Engineer: The target is a BolA-like protein from unclassified Gammaproteobacteria.

Target sequence: MSQPASNEEAKALLEQALPNAEITVNGDGYKYEAIVVSEEFEGMNTLQRHKTVYAALGELITGGALHALSIKAKTPEEVA

Starting nanobody: EVQLVESGGGLVQAGGSLRLSCVASGITDGLDFVAWYRQPPGNERDWVATIYRRVTNYADSVKGRFTVSRDNAKNTLYLQMNSLEPEDTATYYCWDFDRQIWGQGTLVTVSS

Predicted complex (target, then binder):
Amino acid sequence: MSQPASNEEAKALLEQALPNAEITVNGDGYKYEAIVVSEEFEGMNTLQRHKTVYAALGELITGGALHALSIKAKTPEEVA
Amino acid sequence: EVQLVESGGGLVQAGGSLRLSCVASGITDGLDFVAWYRQPPGNERDWVATIYRRVTNYADSVKGRFTVSRDNAKNTLYLQMNSLEPEDTATYYCWDFDRQIWGQGTLVTVSS
Repeated sequence: MSQPASNEEAKALLEQALPNAEITVNGDGYKYEAIVVSEEFEGMNTLQRHKTVYAALGELITGGALHALSIKAKTPEEVA
Repeated sequence: EVQLVESGGGLVQAGGSLRLSCVASGITDGLDFVAWYRQPPGNERDWVATIYRRVTNYADSVKGRFTVSRDNAKNTLYLQMNSLEPEDTATYYCWDFDRQIWGQGTLVTVSS
């Protein structure tokens, strides 16, 4: 896929996979940041949290539209 | 040595169903972050579905017809394929993201 991923598309996929999460996606078409706050991350290390986000994003990751992604994945307690 | 072995492929009529399996051998901690891909004849390998823990995602072309799942006790990844169409004809591969290895593939042929 040669076109950049939209921030709205990425946010929607994350919301679908993590329905109670607070999600912000910032991106300019080349570099993206996903900030995800979810209780789902309780008990997960950083790598496990990143895999959760990658799995939710599906073809945006595997198709290369979202290849430069920075992830900040936290529990609500960690951001309070 | 870790190996992935797909099975369950075969010839099926359009509208039919198949369930594919991918078994990991040579490991004790199982499959964790995995995907199904498929390669139609004469084409490149396309992503089909991904699973990590409770999170799943699917290519648009298979949503609602295919379901990916995992049985950790059996160290097995499954792909349930319903409402098969001739366009689903392909060799299906499992991919382990952590180990960066492919399975051998299992051929699915859907006849009209």

Analyst: Every structure and binding effect we discuss is predicted, not measured.

Engineer: Numbering sequentially along each chain, does the nanobody's Y52D variant still hold onto the target as well as before?

Analyst: No, it is predicted to hold on far less well. The binder's Tyr52, in CDR2, lies against the target's Gln48, Lys51 and Thr52. With aspartate there is no reliable pose, perhaps because a short, charged side chain cannot cover that helical surface. The starting design remains the reference, our best so far.

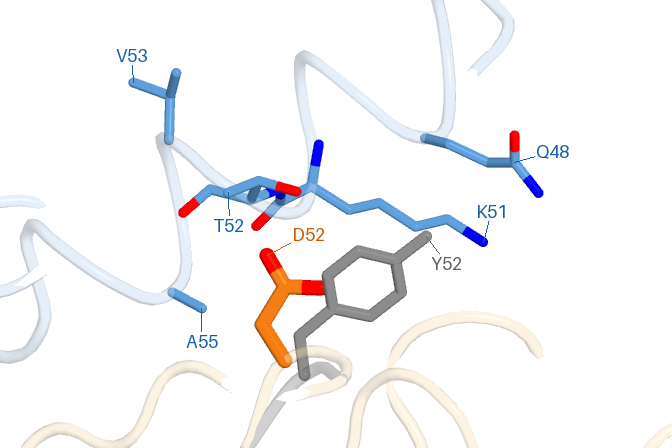
Y52D overlaid on the earlier pose near target Gln48, Lys51 and Thr52, with the old side chain gray, the new one orange and target residues blue. Here and below, any dashes link polar atoms that lie close in one sampled model; the text follows the consensus of the predictions, so the two can differ.

Engineer: Describe the change in predicted affinity from N57D with D98E.

Analyst: It falls steeply. The binder's Asn57, in CDR2, hydrogen-bonds to the backbone of target Ala56 and touches Gly58, while Asp98, in CDR3, forms a salt bridge with target Lys51. Aspartate loses the amide's hydrogen-bond donor and glutamate extends the charge, but with no dependable pose, neither swap can be singled out.

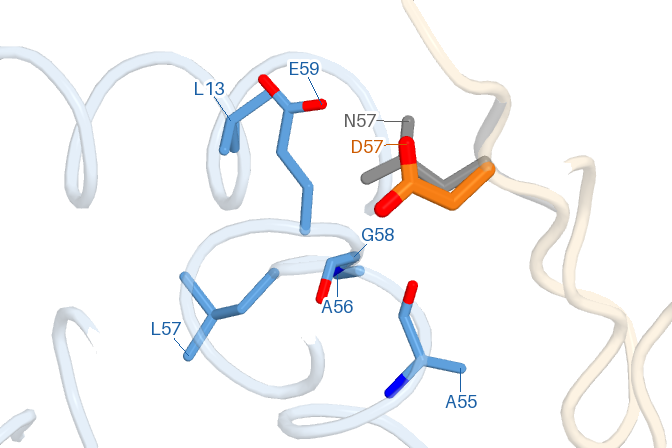
N57D overlaid on the earlier pose near target Ala56 and Gly58.

Engineer: True or false: Y52V would cost the binder some of its binding.

Analyst: True, much of the predicted binding is lost, and the complex is left uncertain. Valine is nonpolar but probably too short to replace the ring against target Gln48, Lys51 and Thr52. That suggests size and shape matter here, beyond charge.

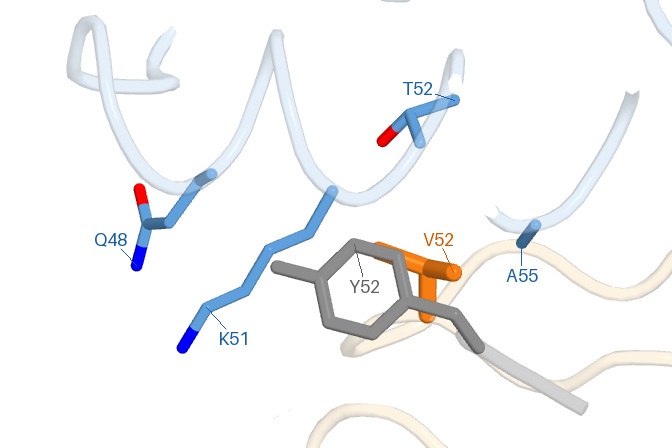
Y52V beside target Gln48, Lys51 and Thr52.

Engineer: Could N57W cost the binder some of its grip?

Analyst: Yes, the modelled grip loosens sharply, and no convincing pose emerges. The binder's Asn57 sits close to the target's backbone at Ala56 and Gly58, where there may be no room for tryptophan.

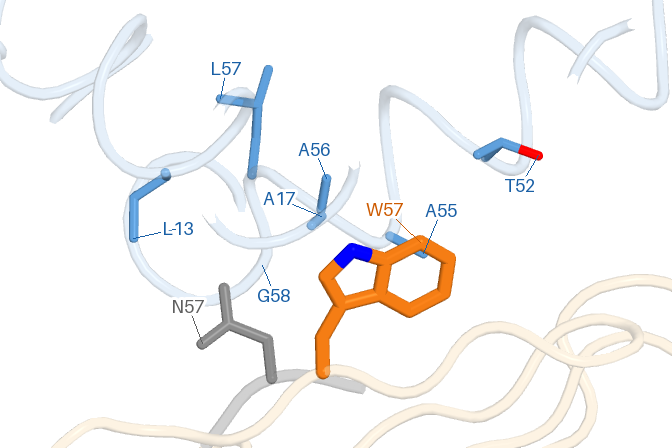
N57W beside target Ala55, Ala56 and Gly58.

Engineer: With Y52F and N57S together, does the binder hold on as well as before?

Analyst: Yes, and it is predicted to hold better, so this becomes the reference. The binder's Phe52 covers target Gln48, Lys51 and Thr52 without needing a hydroxyl. The small Ser57 hydrogen-bonds to the backbone of target Ala55, replacing asparagine's contacts with Ala56 and Gly58. The credit belongs to the pair.

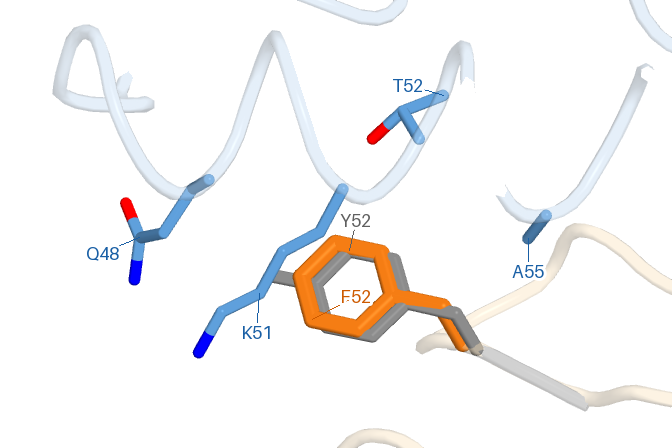
Y52F beside target Gln48, Lys51 and Thr52.

Engineer: What happens to predicted affinity with F52L and D98I?

Analyst: It drops a long way, leaving no trustworthy pose. Leucine removes the binder's ring from target Gln48, Lys51 and Thr52, and isoleucine cannot keep Asp98's salt bridge to Lys51. Either loss could be responsible.

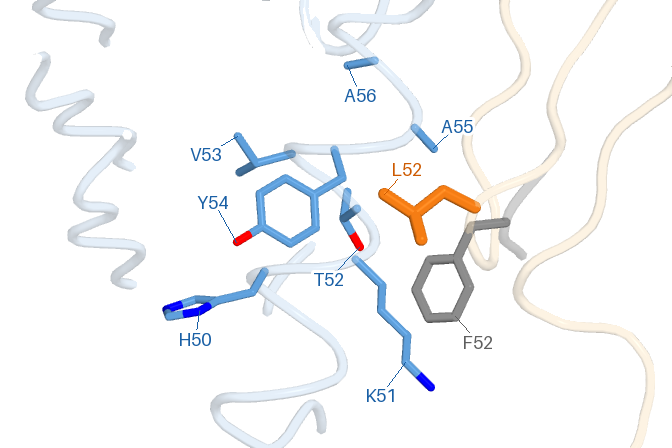
F52L overlaid on the earlier pose near target Lys51, Thr52 and Ala55.

Engineer: True or false: F33Y with R53Y would cost some binding.

Analyst: True, the predicted loss is large. The binder's Phe33, in CDR1, rests on target Lys51, Tyr54 and Ala55, and Arg53, in CDR2, leans on target Met44. One swap adds a hydroxyl, and the other trades a flexible, charged chain for a ring. The resulting pose is too uncertain to tell which does the harm.

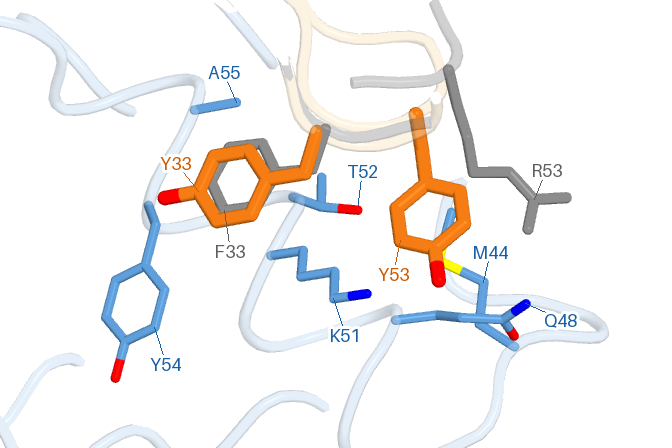
F33Y and R53Y overlaid on the earlier pose near target Met44, Lys51 and Tyr54.

Engineer: Could F97V loosen the grip?

Analyst: Yes, considerably, in the prediction. The binder's Phe97, in CDR3, touches target Thr62 in the reference. The valine variant has no well-defined placement, so we cannot tell whether that contact or the shape of the loop is at issue.

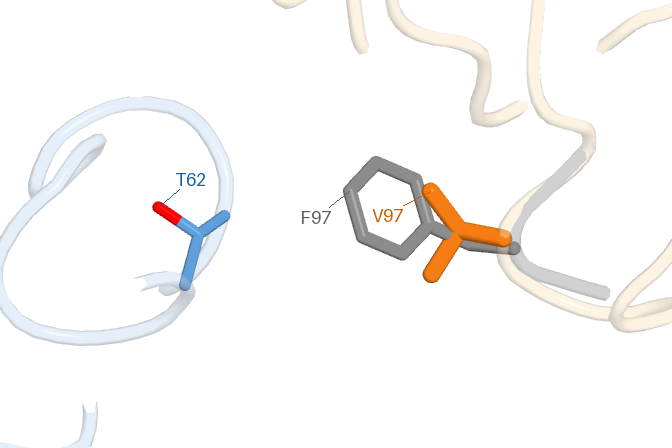
F97V overlaid on the earlier pose near target Thr62.

Engineer: Does the variant with T50S and R54G hold on as well as the reference?

Analyst: No, its computed hold is far weaker, with no reliable pose. Both positions are in CDR2, where the binder's Thr50 touches target Ala55 and Arg54 pairs with target Glu40. Serine drops a methyl group, while glycine removes the charge and may make the loop floppier. Their effects cannot be separated.

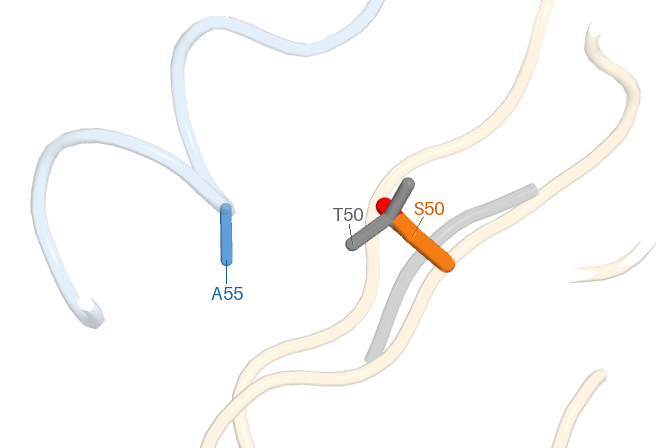
T50S overlaid on the earlier pose near target Ala55.

Engineer: Describe the change in predicted affinity from F33W.

Analyst: It falls heavily, and the binder's placement becomes uncertain. Its Phe33 fits against target Lys51, Tyr54 and Ala55. Tryptophan is also aromatic, but its double ring is plausibly too large for that space.

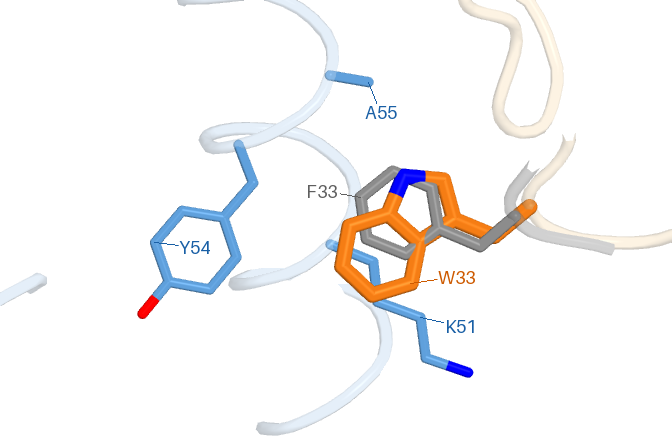
F33W beside target Lys51, Tyr54 and Ala55.

Engineer: True or false: V55I would cost some binding.

Analyst: False; it gains predicted binding and becomes the reference. The binder's Val55, in CDR2, sits on target Thr52, Ala55 and Ala56. Isoleucine keeps those contacts and also reaches target Ala17. Its extra carbon probably fills this shallow, largely nonpolar patch more completely.

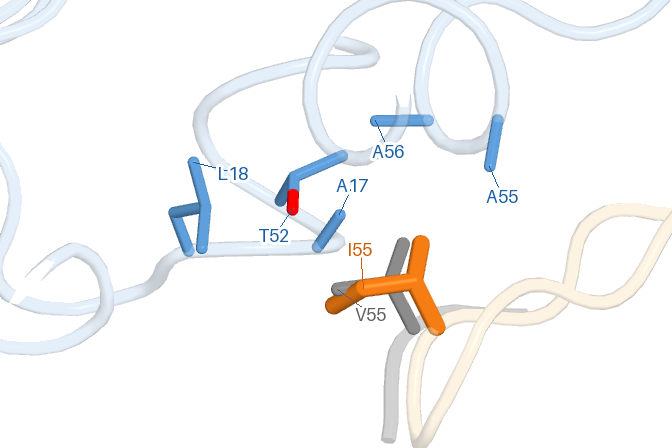
V55I beside target Ala17, Thr52, Ala55 and Ala56.

Engineer: Could D32Y cost the binder some grip?

Analyst: Yes, the predicted grip loosens. The binder's Asp32, in CDR1, forms a salt bridge with target Lys51, whereas tyrosine finds no lasting contact. Neighbouring Phe33 also loses touch with target Tyr54. Those losses, with nothing gained in return, may explain the decline.

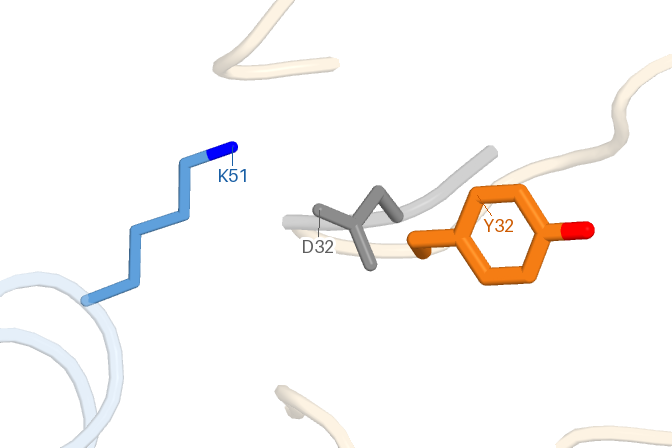
D32Y near target Lys51.

Engineer: Does the F97Q variant still hold on as well?

Analyst: Yes, about as well in the prediction, so the reference stays. Glutamine gives up the contact between the binder's Phe97 and target Thr62, which therefore looks dispensable. The contacts do not explain why valine fared so much worse.

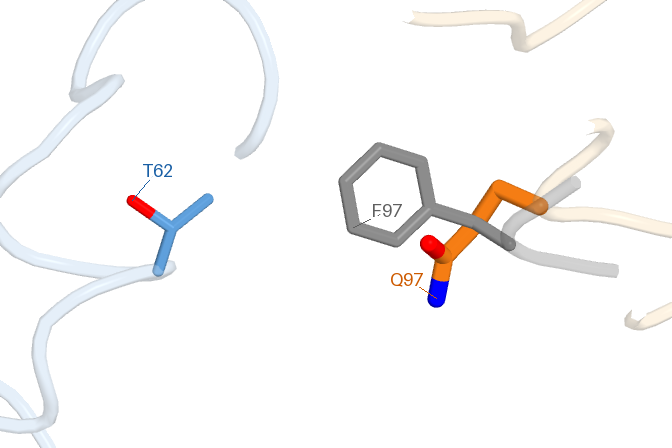
F97Q near target Thr62.

Engineer: How does predicted affinity change with D32I, F33V and S57L together?

Analyst: It plunges, and no credible pose remains. The binder loses Asp32's charge beside target Lys51, Phe33's ring against Lys51, Tyr54 and Ala55, and Ser57's hydroxyl beside the Ala55 backbone. Aliphatic side chains supply none of that chemistry, though the blame cannot be divided.

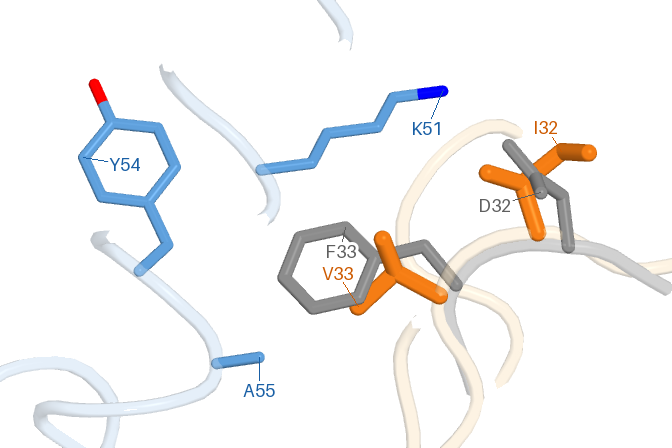
F33V and D32I overlaid on the earlier pose near target Lys51, Tyr54 and Ala55.

Engineer: True or false: S57K would cost some binding.

Analyst: True, a great deal of predicted binding is lost. The binder's Lys57 trades serine's hydrogen bond to target Ala55 for one to the Ala56 backbone, and lies against Ala56 and Gly58. Elsewhere, the binder's Phe52 leaves Gln48 for Ala55, Thr50 loses Ala55, and Arg54 gains a hydrogen bond to the target's Ala17 backbone. The long side chain may push CDR2 out of position, but the contacts alone do not account for so large a drop.

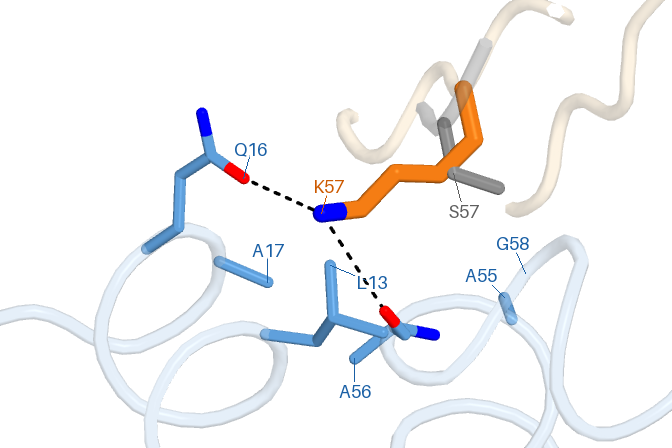
S57K beside target Ala55, Ala56 and Gly58.

Engineer: Could F33Y, F52Y and Q100R together loosen the grip?

Analyst: No, the predicted grip tightens, and all three swaps enter the reference. The binder's Tyr52 keeps the contacts with target Gln48, Lys51 and Thr52. Tyr33 retains a steady contact only with Lys51, and Asp32 loses its salt bridge to that residue. Position 100, in CDR3, has no persistent target contact before or after. None of this explains the gain, but it shows that Tyr33 can be accommodated and that the Asp32 bridge is not always needed.

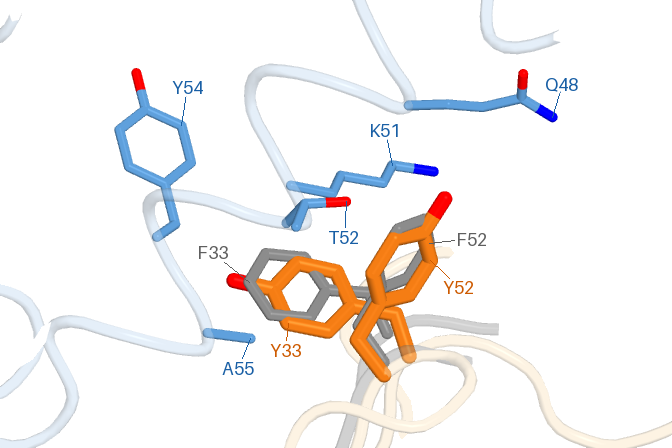
F52Y and F33Y beside target Gln48, Lys51, Thr52 and Tyr54.

Engineer: Does the A59K variant hold on as well as before?

Analyst: Yes, and even better by prediction, making it the reference. The binder's Ala59, in CDR2, only grazes the target's Glu59, whereas lysine reaches it and forms a salt bridge. The binder's framework Asp46 also ends up near that glutamate, an unfavorable pairing that the new bridge apparently outweighs.

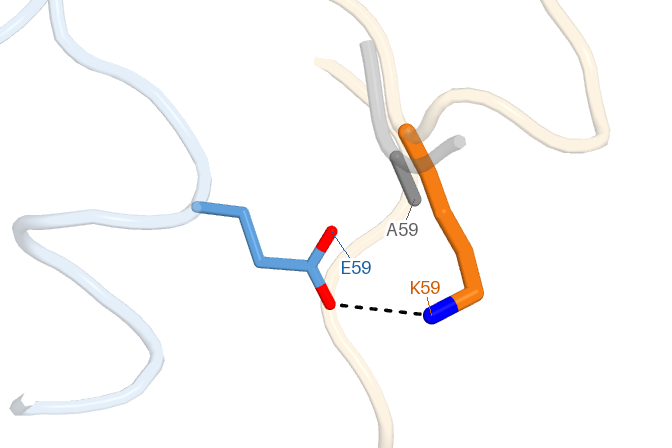
A59K beside target Glu59.

Engineer: Which design comes out best overall?

Analyst: That last one. It carries F33Y, V55I, N57S, A59K and Q100R, with position 52 back to tyrosine. It is predicted to bind far better than the starting design, and its modelled interface is well defined.

Final nanobody: EVQLVESGGGLVQAGGSLRLSCVASGITDGLDYVAWYRQPPGNERDWVATIYRRITSYKDSVKGRFTVSRDNAKNTLYLQMNSLEPEDTATYYCWDFDRRIWGQGTLVTVSS

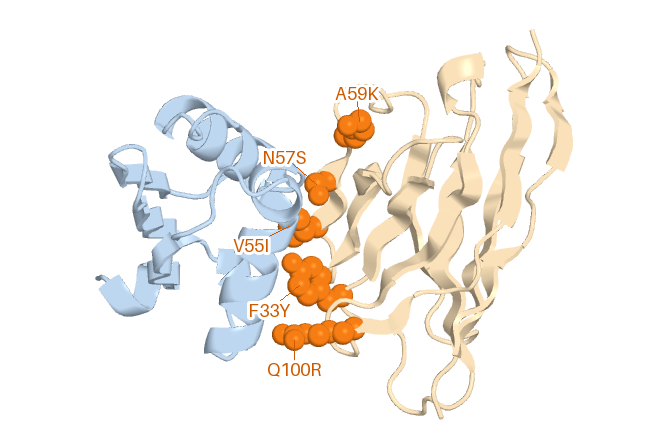
The final complex, with the target pale blue, the binder pale orange and side chains that differ from the start as orange spheres.

Engineer: So what does this target want from a binder?

Analyst: The predictions favor covering its helical stretch from Gln48 to Ala56 with well-fitted rings and compact nonpolar side chains. That means phenylalanine or tyrosine at binder position 52 against Gln48, Lys51 and Thr52, a single aromatic ring at 33 beside Lys51 and Ala55, and isoleucine at 55 reaching Ala17. Position 57 appears to suit a small, neutral hydrogen-bond donor such as serine.

Around that core, they favor complementary charges, with the binder's Lys59 facing target Glu59 and Asp98 facing target Lys51. The binder's Thr50 on Ala55, Arg53 on Met44 and framework Trp47 on Gly58, Glu59 and Thr62 complete the interface, though no round isolates the value of those or of Asp98.

They disfavor aspartate or valine at binder position 52, tryptophan at 33, tryptophan or lysine at 57, tyrosine at 32 and valine at 97. Extra bulk is predicted to help where it reaches a suitable partner, as at 55 and 59, and to hurt where the fit already seems close.